Student: Which surface of the target, a fungal mannose-1-phosphate guanylyltransferase, does this small helical binder cover?

The target sequence is MEYKLSTRRKLNEFNDVSIPESSTLSSLNARRMAVARLMLGRVGKNANIEQAFFVTWGCNTFIGDDVYINRDVSIYDDSLVEIGDRVLIGPGVCICTGTHAIDAKSRQECEGTSSAQPIIIEADCWIGARATILPGVRIGRGTTIAAGAVVTRDSDSGCLAGGVPAKVIRRLE

The starting binder is GDDEERRRRRRRRRLRLLAEAFNLLVEGSEEAIELARRLFKEIGLSEEDFEALREGAREGDPDALRRAYEKLREQDEEEAR

Predicted structure:
Amino acid sequence: MEYKLSTRRKLNEFNDVSIPESSTLSSLNARRMAVARLMLGRVGKNANIEQAFFVTWGCNTFIGDDVYINRDVSIYDDSLVEIGDRVLIGPGVCICTGTHAIDAKSRQECEGTSSAQPIIIEADCWIGARATILPGVRIGRGTTIAAGAVVTRDSDSGCLAGGVPAKVIRRLE
Amino acid sequence: GDDEERRRRRRRRRLRLLAEAFNLLVEGSEEAIELARRLFKEIGLSEEDFEALREGAREGDPDALRRAYEKLREQDEEEAR
């Protein structure tokens, strides 16, 4: 019935920490990823997502081939989130497409996700541990985001960016 | 160059509009559906794609958005060739 409720149920299954007696790492990964494919809009070939994992809608998140998402990643996909092929997402990363007005009075008048903006992480990027990606950001192909960075604006391709707010530190070619 | 950056801007905008149209169709009021239809025309997907997304959203079909997204992605890839 409700998209978000259905996703919450799938997340409970995805994040189940039980380890049946006959388990292997491969069988646990396969079971977990089967749930992810039912929950997310797209999961490419050879993608792997570690538990714990959080996503709001699920259907708004599209993951390419050979993606690895480490533990404790949260995706607030009130708008579309696109993650390109071979992207590596570090532990504790937050990808947030939604926002609220800064002014408290305006927030009282706001309704839902009307301000959500998509996030695009192009292929071959590495998003460092505990980085935060803000609404509407596009991270260009082959870019590395340093750990702990807060990415507030688009990032060029092929660079290393970091800090709060994130800035280009150097080109990577 | 300029063509690649133009494609990137168009792609991000089309993704935003698709998400907005889908959210409106999930809400499902007559006013929301008409707004979603206008957004869908701006995206450049067909009326058939719109009706499929509308029906899927009404039924809670998790694959409806994916199908529209895949059509959008296919168009973007052909444009880049």

Tutor: It covers mostly loops and strands, from the target's Y3, W57 and C59, across F62, L80, P118 and I120, to a charged edge around E122 and R138. Binder helices 1 and 4 make most of the contacts. Every structure and binding change here is computed, not measured.

Student: Take the binder edits N23->A, P62->T and E74->R. N23 hydrogen-bonds to the target's D78 backbone, P62 grazes Y3 and C59, and E74 has no stable contact. Is complex formation favoured or disfavoured?

Tutor: Favoured, in the prediction, and this mutant becomes the running best. A23 gives up the hydrogen bond and R74 makes no lasting contact, but T62 settles against Y3 and C59, and the binder's A57 backbone now bonds to Y3. That closer fit may help, though no edit can be credited alone.

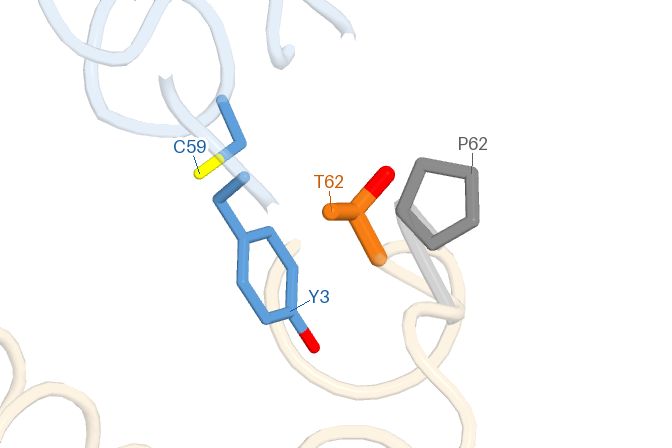
P62->T beside the target's Y3 and C59, with the old side chain gray, the new one orange and target residues blue. Each close-up shows one of several predicted models, with close polar atoms joined by dashes; only those that persist from model to model count as bonds in the text.

Student: The binder's R11 forms a salt bridge with the target's E82. Does R11->Y bring stronger binding than the running best?

Tutor: Yes, stronger binding is predicted, so the edit is carried forward. Y11 hydrogen-bonds to E82 and lies against both E82 and I120. Tyrosine probably suits this mixed site by keeping a polar link while covering nonpolar surface.

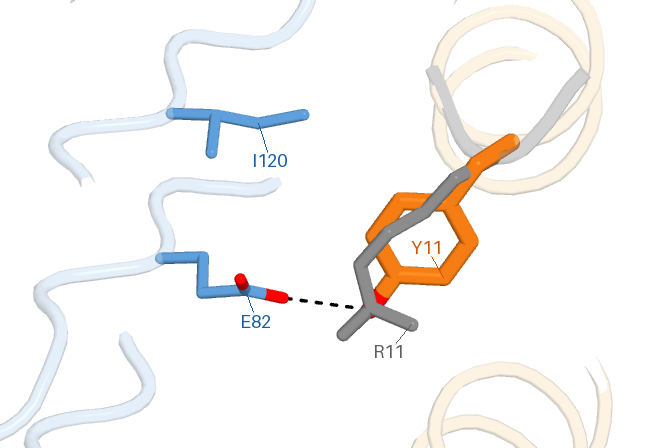
R11->Y with the target's E82 and I120.

Student: Next come G60->D, D61->K and L65->M. In a binder loop, G60 skims the target's M1 and Y3, and D61 skims Y3; L65 rests on C59. Does this mutant retain less affinity?

Tutor: No, predicted affinity is about the same, and the running best stands. D60 reaches Y3 and S6, K61 stays marginal, and M65 still meets C59. Gains and losses elsewhere may cancel.

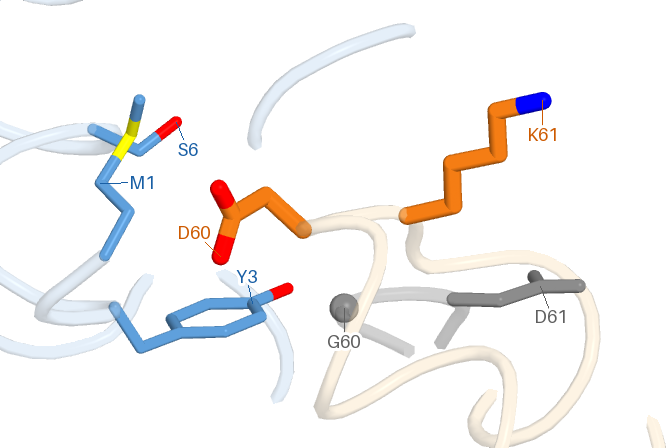
G60->D and D61->K near the target's M1, Y3 and S6.

Student: How do Y11->R, V26->A and T62->P affect recognition? The binder's Y11 contacts E82 and I120, V26 contacts Y3 and W57, and T62 contacts Y3 and C59.

Tutor: Modelled recognition suffers greatly. R11 regains its salt bridge but leaves I120, A26 loses W57, and P62 only brushes its partners. Thinner nonpolar packing is a likely cause, but with two edits undoing earlier changes, the share due to V26->A is unknown.

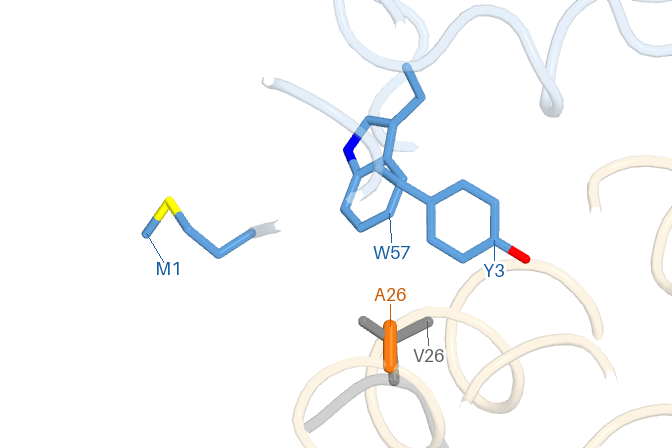
V26->A with the target's M1, Y3 and W57.

Student: Can L65->M alone, where leucine sits against the target's C59, be regarded as beneficial?

Tutor: No, it is predicted to be inconsequential. Methionine keeps the C59 contact, so either hydrophobic side chain seems to serve.

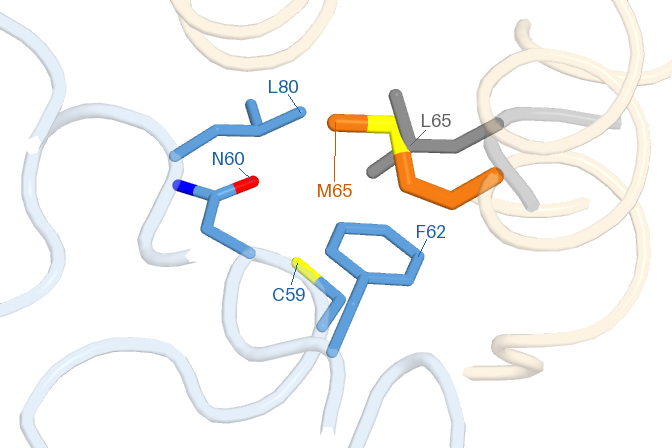
L65->M among the target's C59, N60, F62 and L80.

Student: Is complex formation favoured by G60->V, at the glycine that skims the target's M1 and Y3?

Tutor: It is strongly disfavoured in the model. V60 rests on Y3, but on helix 1, L15 loses the target's I120 and R16 loses P118. Aspartate was tolerated alongside other edits, so glycine is not essential; perhaps valine's branching near the backbone strains the loop.

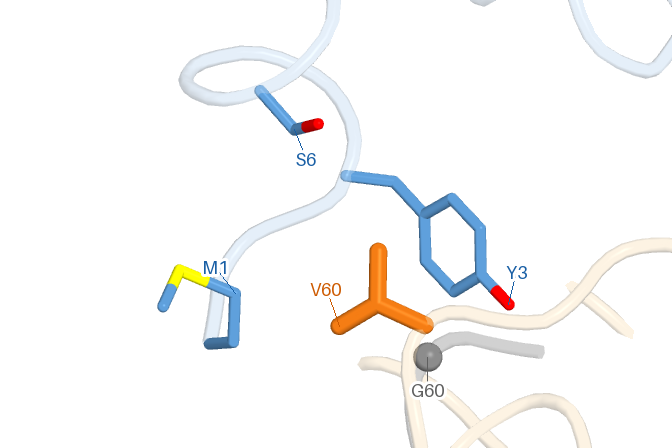
G60->V near the target's M1, Y3 and S6.

Student: The binder's R66 leans on the target's F62. Does R66->Y strengthen binding?

Tutor: No, predicted binding roughly matches the running best. Y66 keeps F62 and adds R42, while the binder's R8 loses its salt bridge to E122. The ring apparently substitutes adequately for arginine's long side chain.

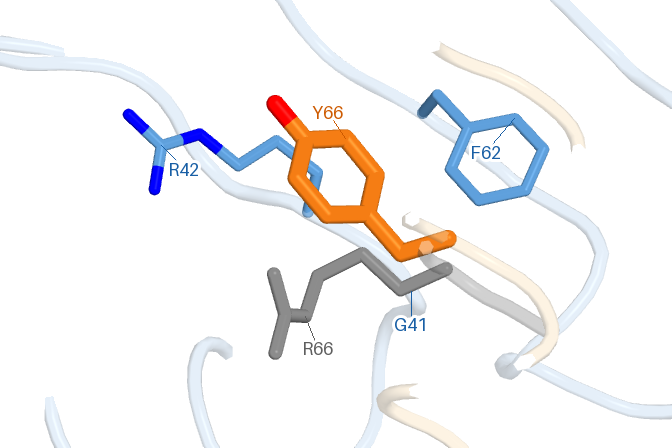
R66->Y with the target's G41, R42 and F62.

Student: The binder's L18 only grazes the target's L80. Does the L18->F mutant retain less affinity?

Tutor: No, it is expected to retain about the same. F18 fits against F62 and L80, but the binder's A19 loses L80 and F22 loses W57. The larger ring seems to trade one contact for another.

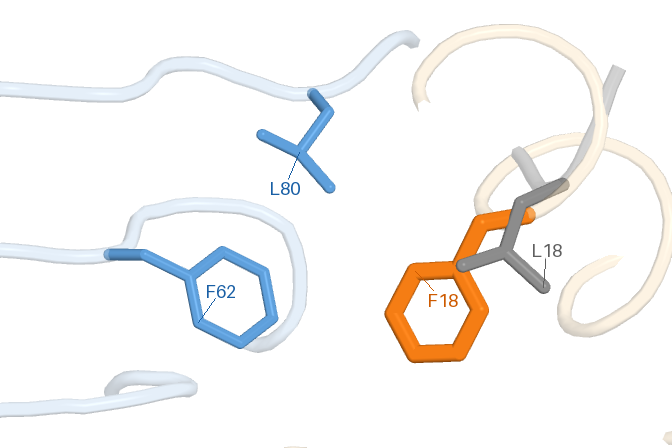
L18->F with the target's F62 and L80.

Student: What do S29->T, D61->K and E70->D do to recognition? The binder's S29 has no stable contact, D61 brushes Y3, and E70 brushes R42.

Tutor: Predicted recognition drops sharply. T29 stays clear of the target, K61 remains marginal, and D70 forms a salt bridge with R42. The bridge from R8 to E122 goes, but neutral mutants lose it too, so the contacts don't explain this result.

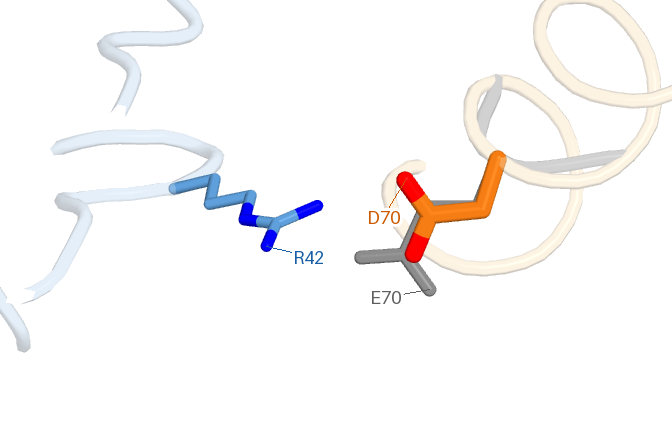
E70->D beside the target's R42.

Student: Consider Y11->F, L15->V and G60->K. The binder's Y11 bonds to E82 and covers I120, L15 nestles among L80, P118 and I120, and G60 skims M1 and Y3. Is this beneficial?

Tutor: No, it is predicted to be highly detrimental, and the model cannot place the binder reliably. Phenylalanine lacks the hydroxyl for E82, valine has less reach than leucine, and lysine may disturb the loop. Any of these could contribute.

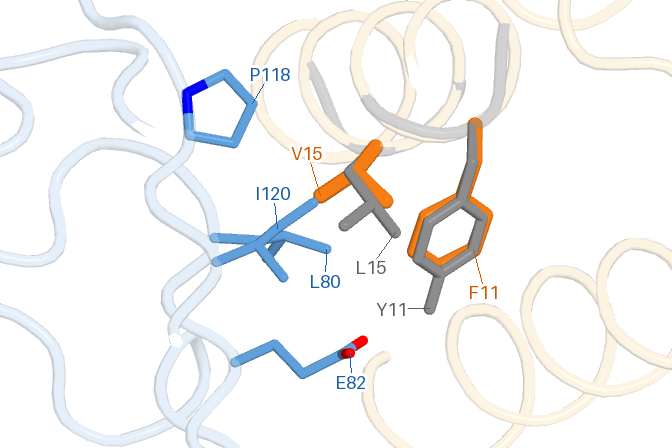
L15->V and Y11->F laid onto the earlier design's pose, with the target's L80, E82, P118 and I120.

Student: Is complex formation favoured by L18->T, at the leucine just touching the target's L80?

Tutor: The prediction strongly disfavours it. T18 has no lasting contact and the binder shifts: its R12 pairs with E82, while R8 leaves E122 and R138. Since leucine and phenylalanine both serve, a sizeable hydrophobic residue here may support the binder's own packing or its seating on the target.

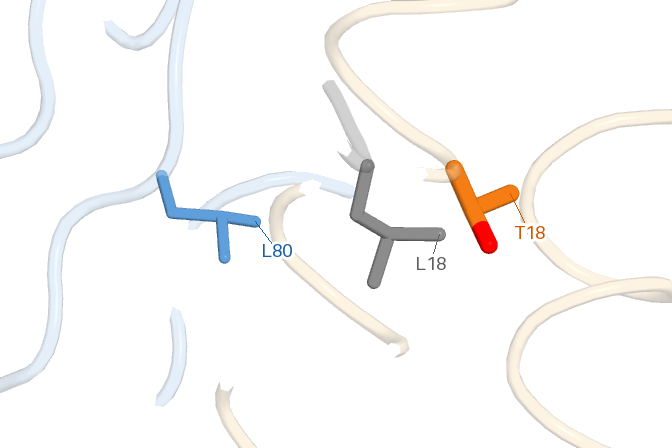
L18->T near the target's L80.

Student: The binder's F22 lies against the target's Y3, W57 and C59. Does F22->N bring stronger binding?

Tutor: No, predicted binding weakens severely, and no dependable binding arrangement emerges. A small polar amide probably cannot replace a ring on this aromatic, largely nonpolar patch.

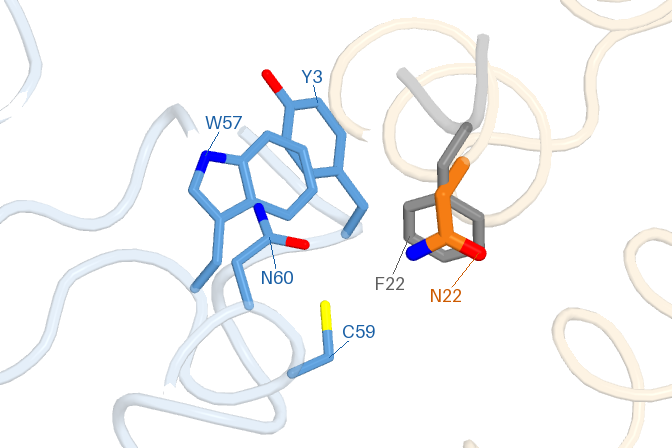
F22->N with the target's Y3, W57, C59 and N60.

Student: Now take A57->E, G60->W and Y69->M. The binder's A57 backbone bonds to Y3, G60 skims M1 and Y3, and Y69 touches F62 and hydrogen-bonds to E82. Does this mutant retain less affinity?

Tutor: Yes, far less by prediction. E57 keeps the backbone bond and leans on Y3, and W60 meets E2 and Y3. M69 touches F62 and E82 without the hydrogen bond, and the binder's G56 loses its bond to Y3. Lost bonds or loop crowding may be responsible, but the edits can't be separated.

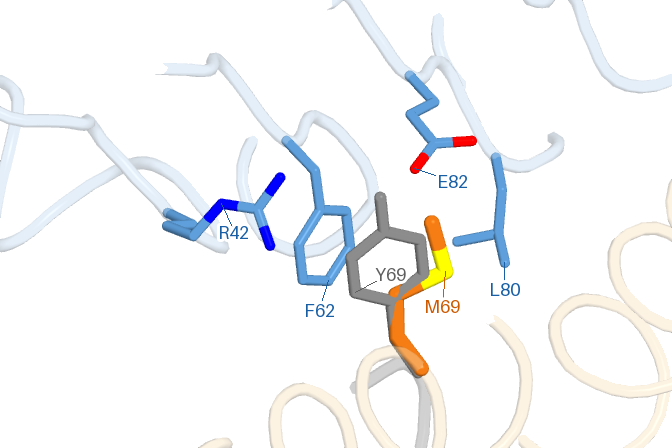
Y69->M among the target's R42, F62, L80 and E82.

Student: The binder's G56, in helix 3, bonds through its backbone to the target's Y3. How does G56->D affect recognition?

Tutor: Computed recognition suffers badly. D56 makes no stable contact, and neighbouring A57 also loses its bond to Y3. Having no side chain may be what lets this stretch of backbone approach so closely.

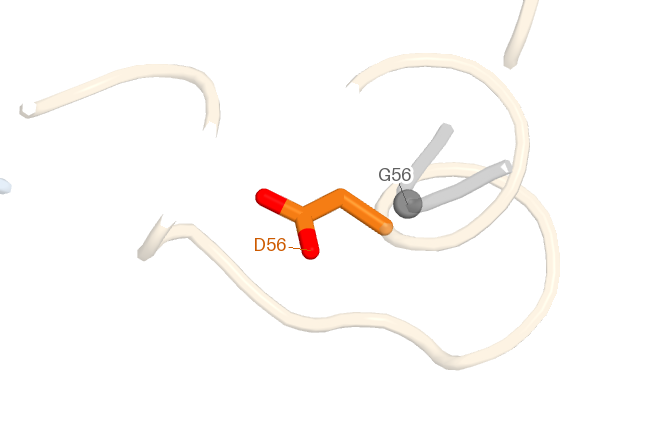
G56->D, with no target residue close enough to be drawn.

Student: Can R66->W, replacing the arginine against the target's F62, be regarded as beneficial?

Tutor: No, the predicted effect is negligible. Like tyrosine, tryptophan contacts R42 and F62, which suggests this site accepts various large side chains without preferring a ring.

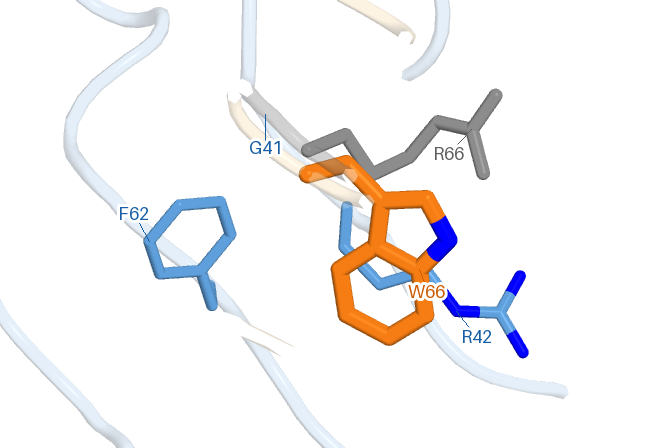
R66->W with the target's G41, R42 and F62.

Student: Which design is best overall?

Tutor: The one carrying N23->A, P62->T, E74->R and R11->Y. It is predicted to bind far better than the start, with a confidently modelled interface.

Its sequence is GDDEERRRRRYRRRLRLLAEAFALLVEGSEEAIELARRLFKEIGLSEEDFEALREGAREGDTDALRRAYEKLRRQDEEEAR

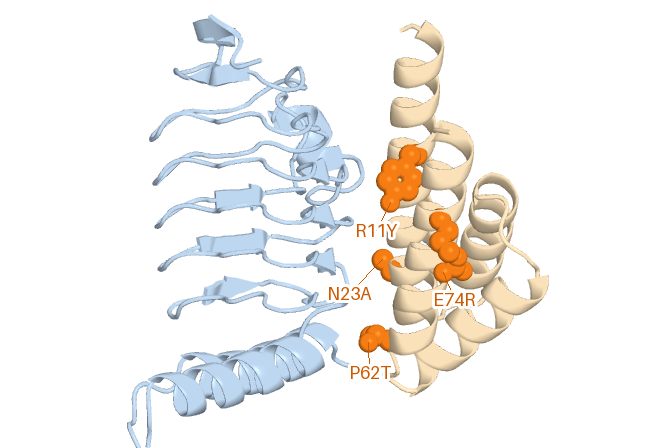
The whole final complex, with the target pale blue, the binder pale orange and side chains that differ from the start as orange spheres.

Student: What does this target want from a binder?

Tutor: The predictions favour tyrosine at binder position 11, spanning the target's E82 and I120, and phenylalanine at 22, on Y3, W57 and C59. They favour glycine at 56, close to Y3, and a sizeable hydrophobic residue at 18. L15, V26, T62 and Y69 also carry the modelled interface, through nonpolar packing and Y69's bond to E82, though they were only changed alongside other edits. Position 65 accepts leucine or methionine, and 66 accepts arginine or a large ring.

The predictions argue against small polar residues at 18 and 22, aspartate at 56 and valine at 60. Extra contacts alone are no guide, since several mutants gain them with no predicted benefit.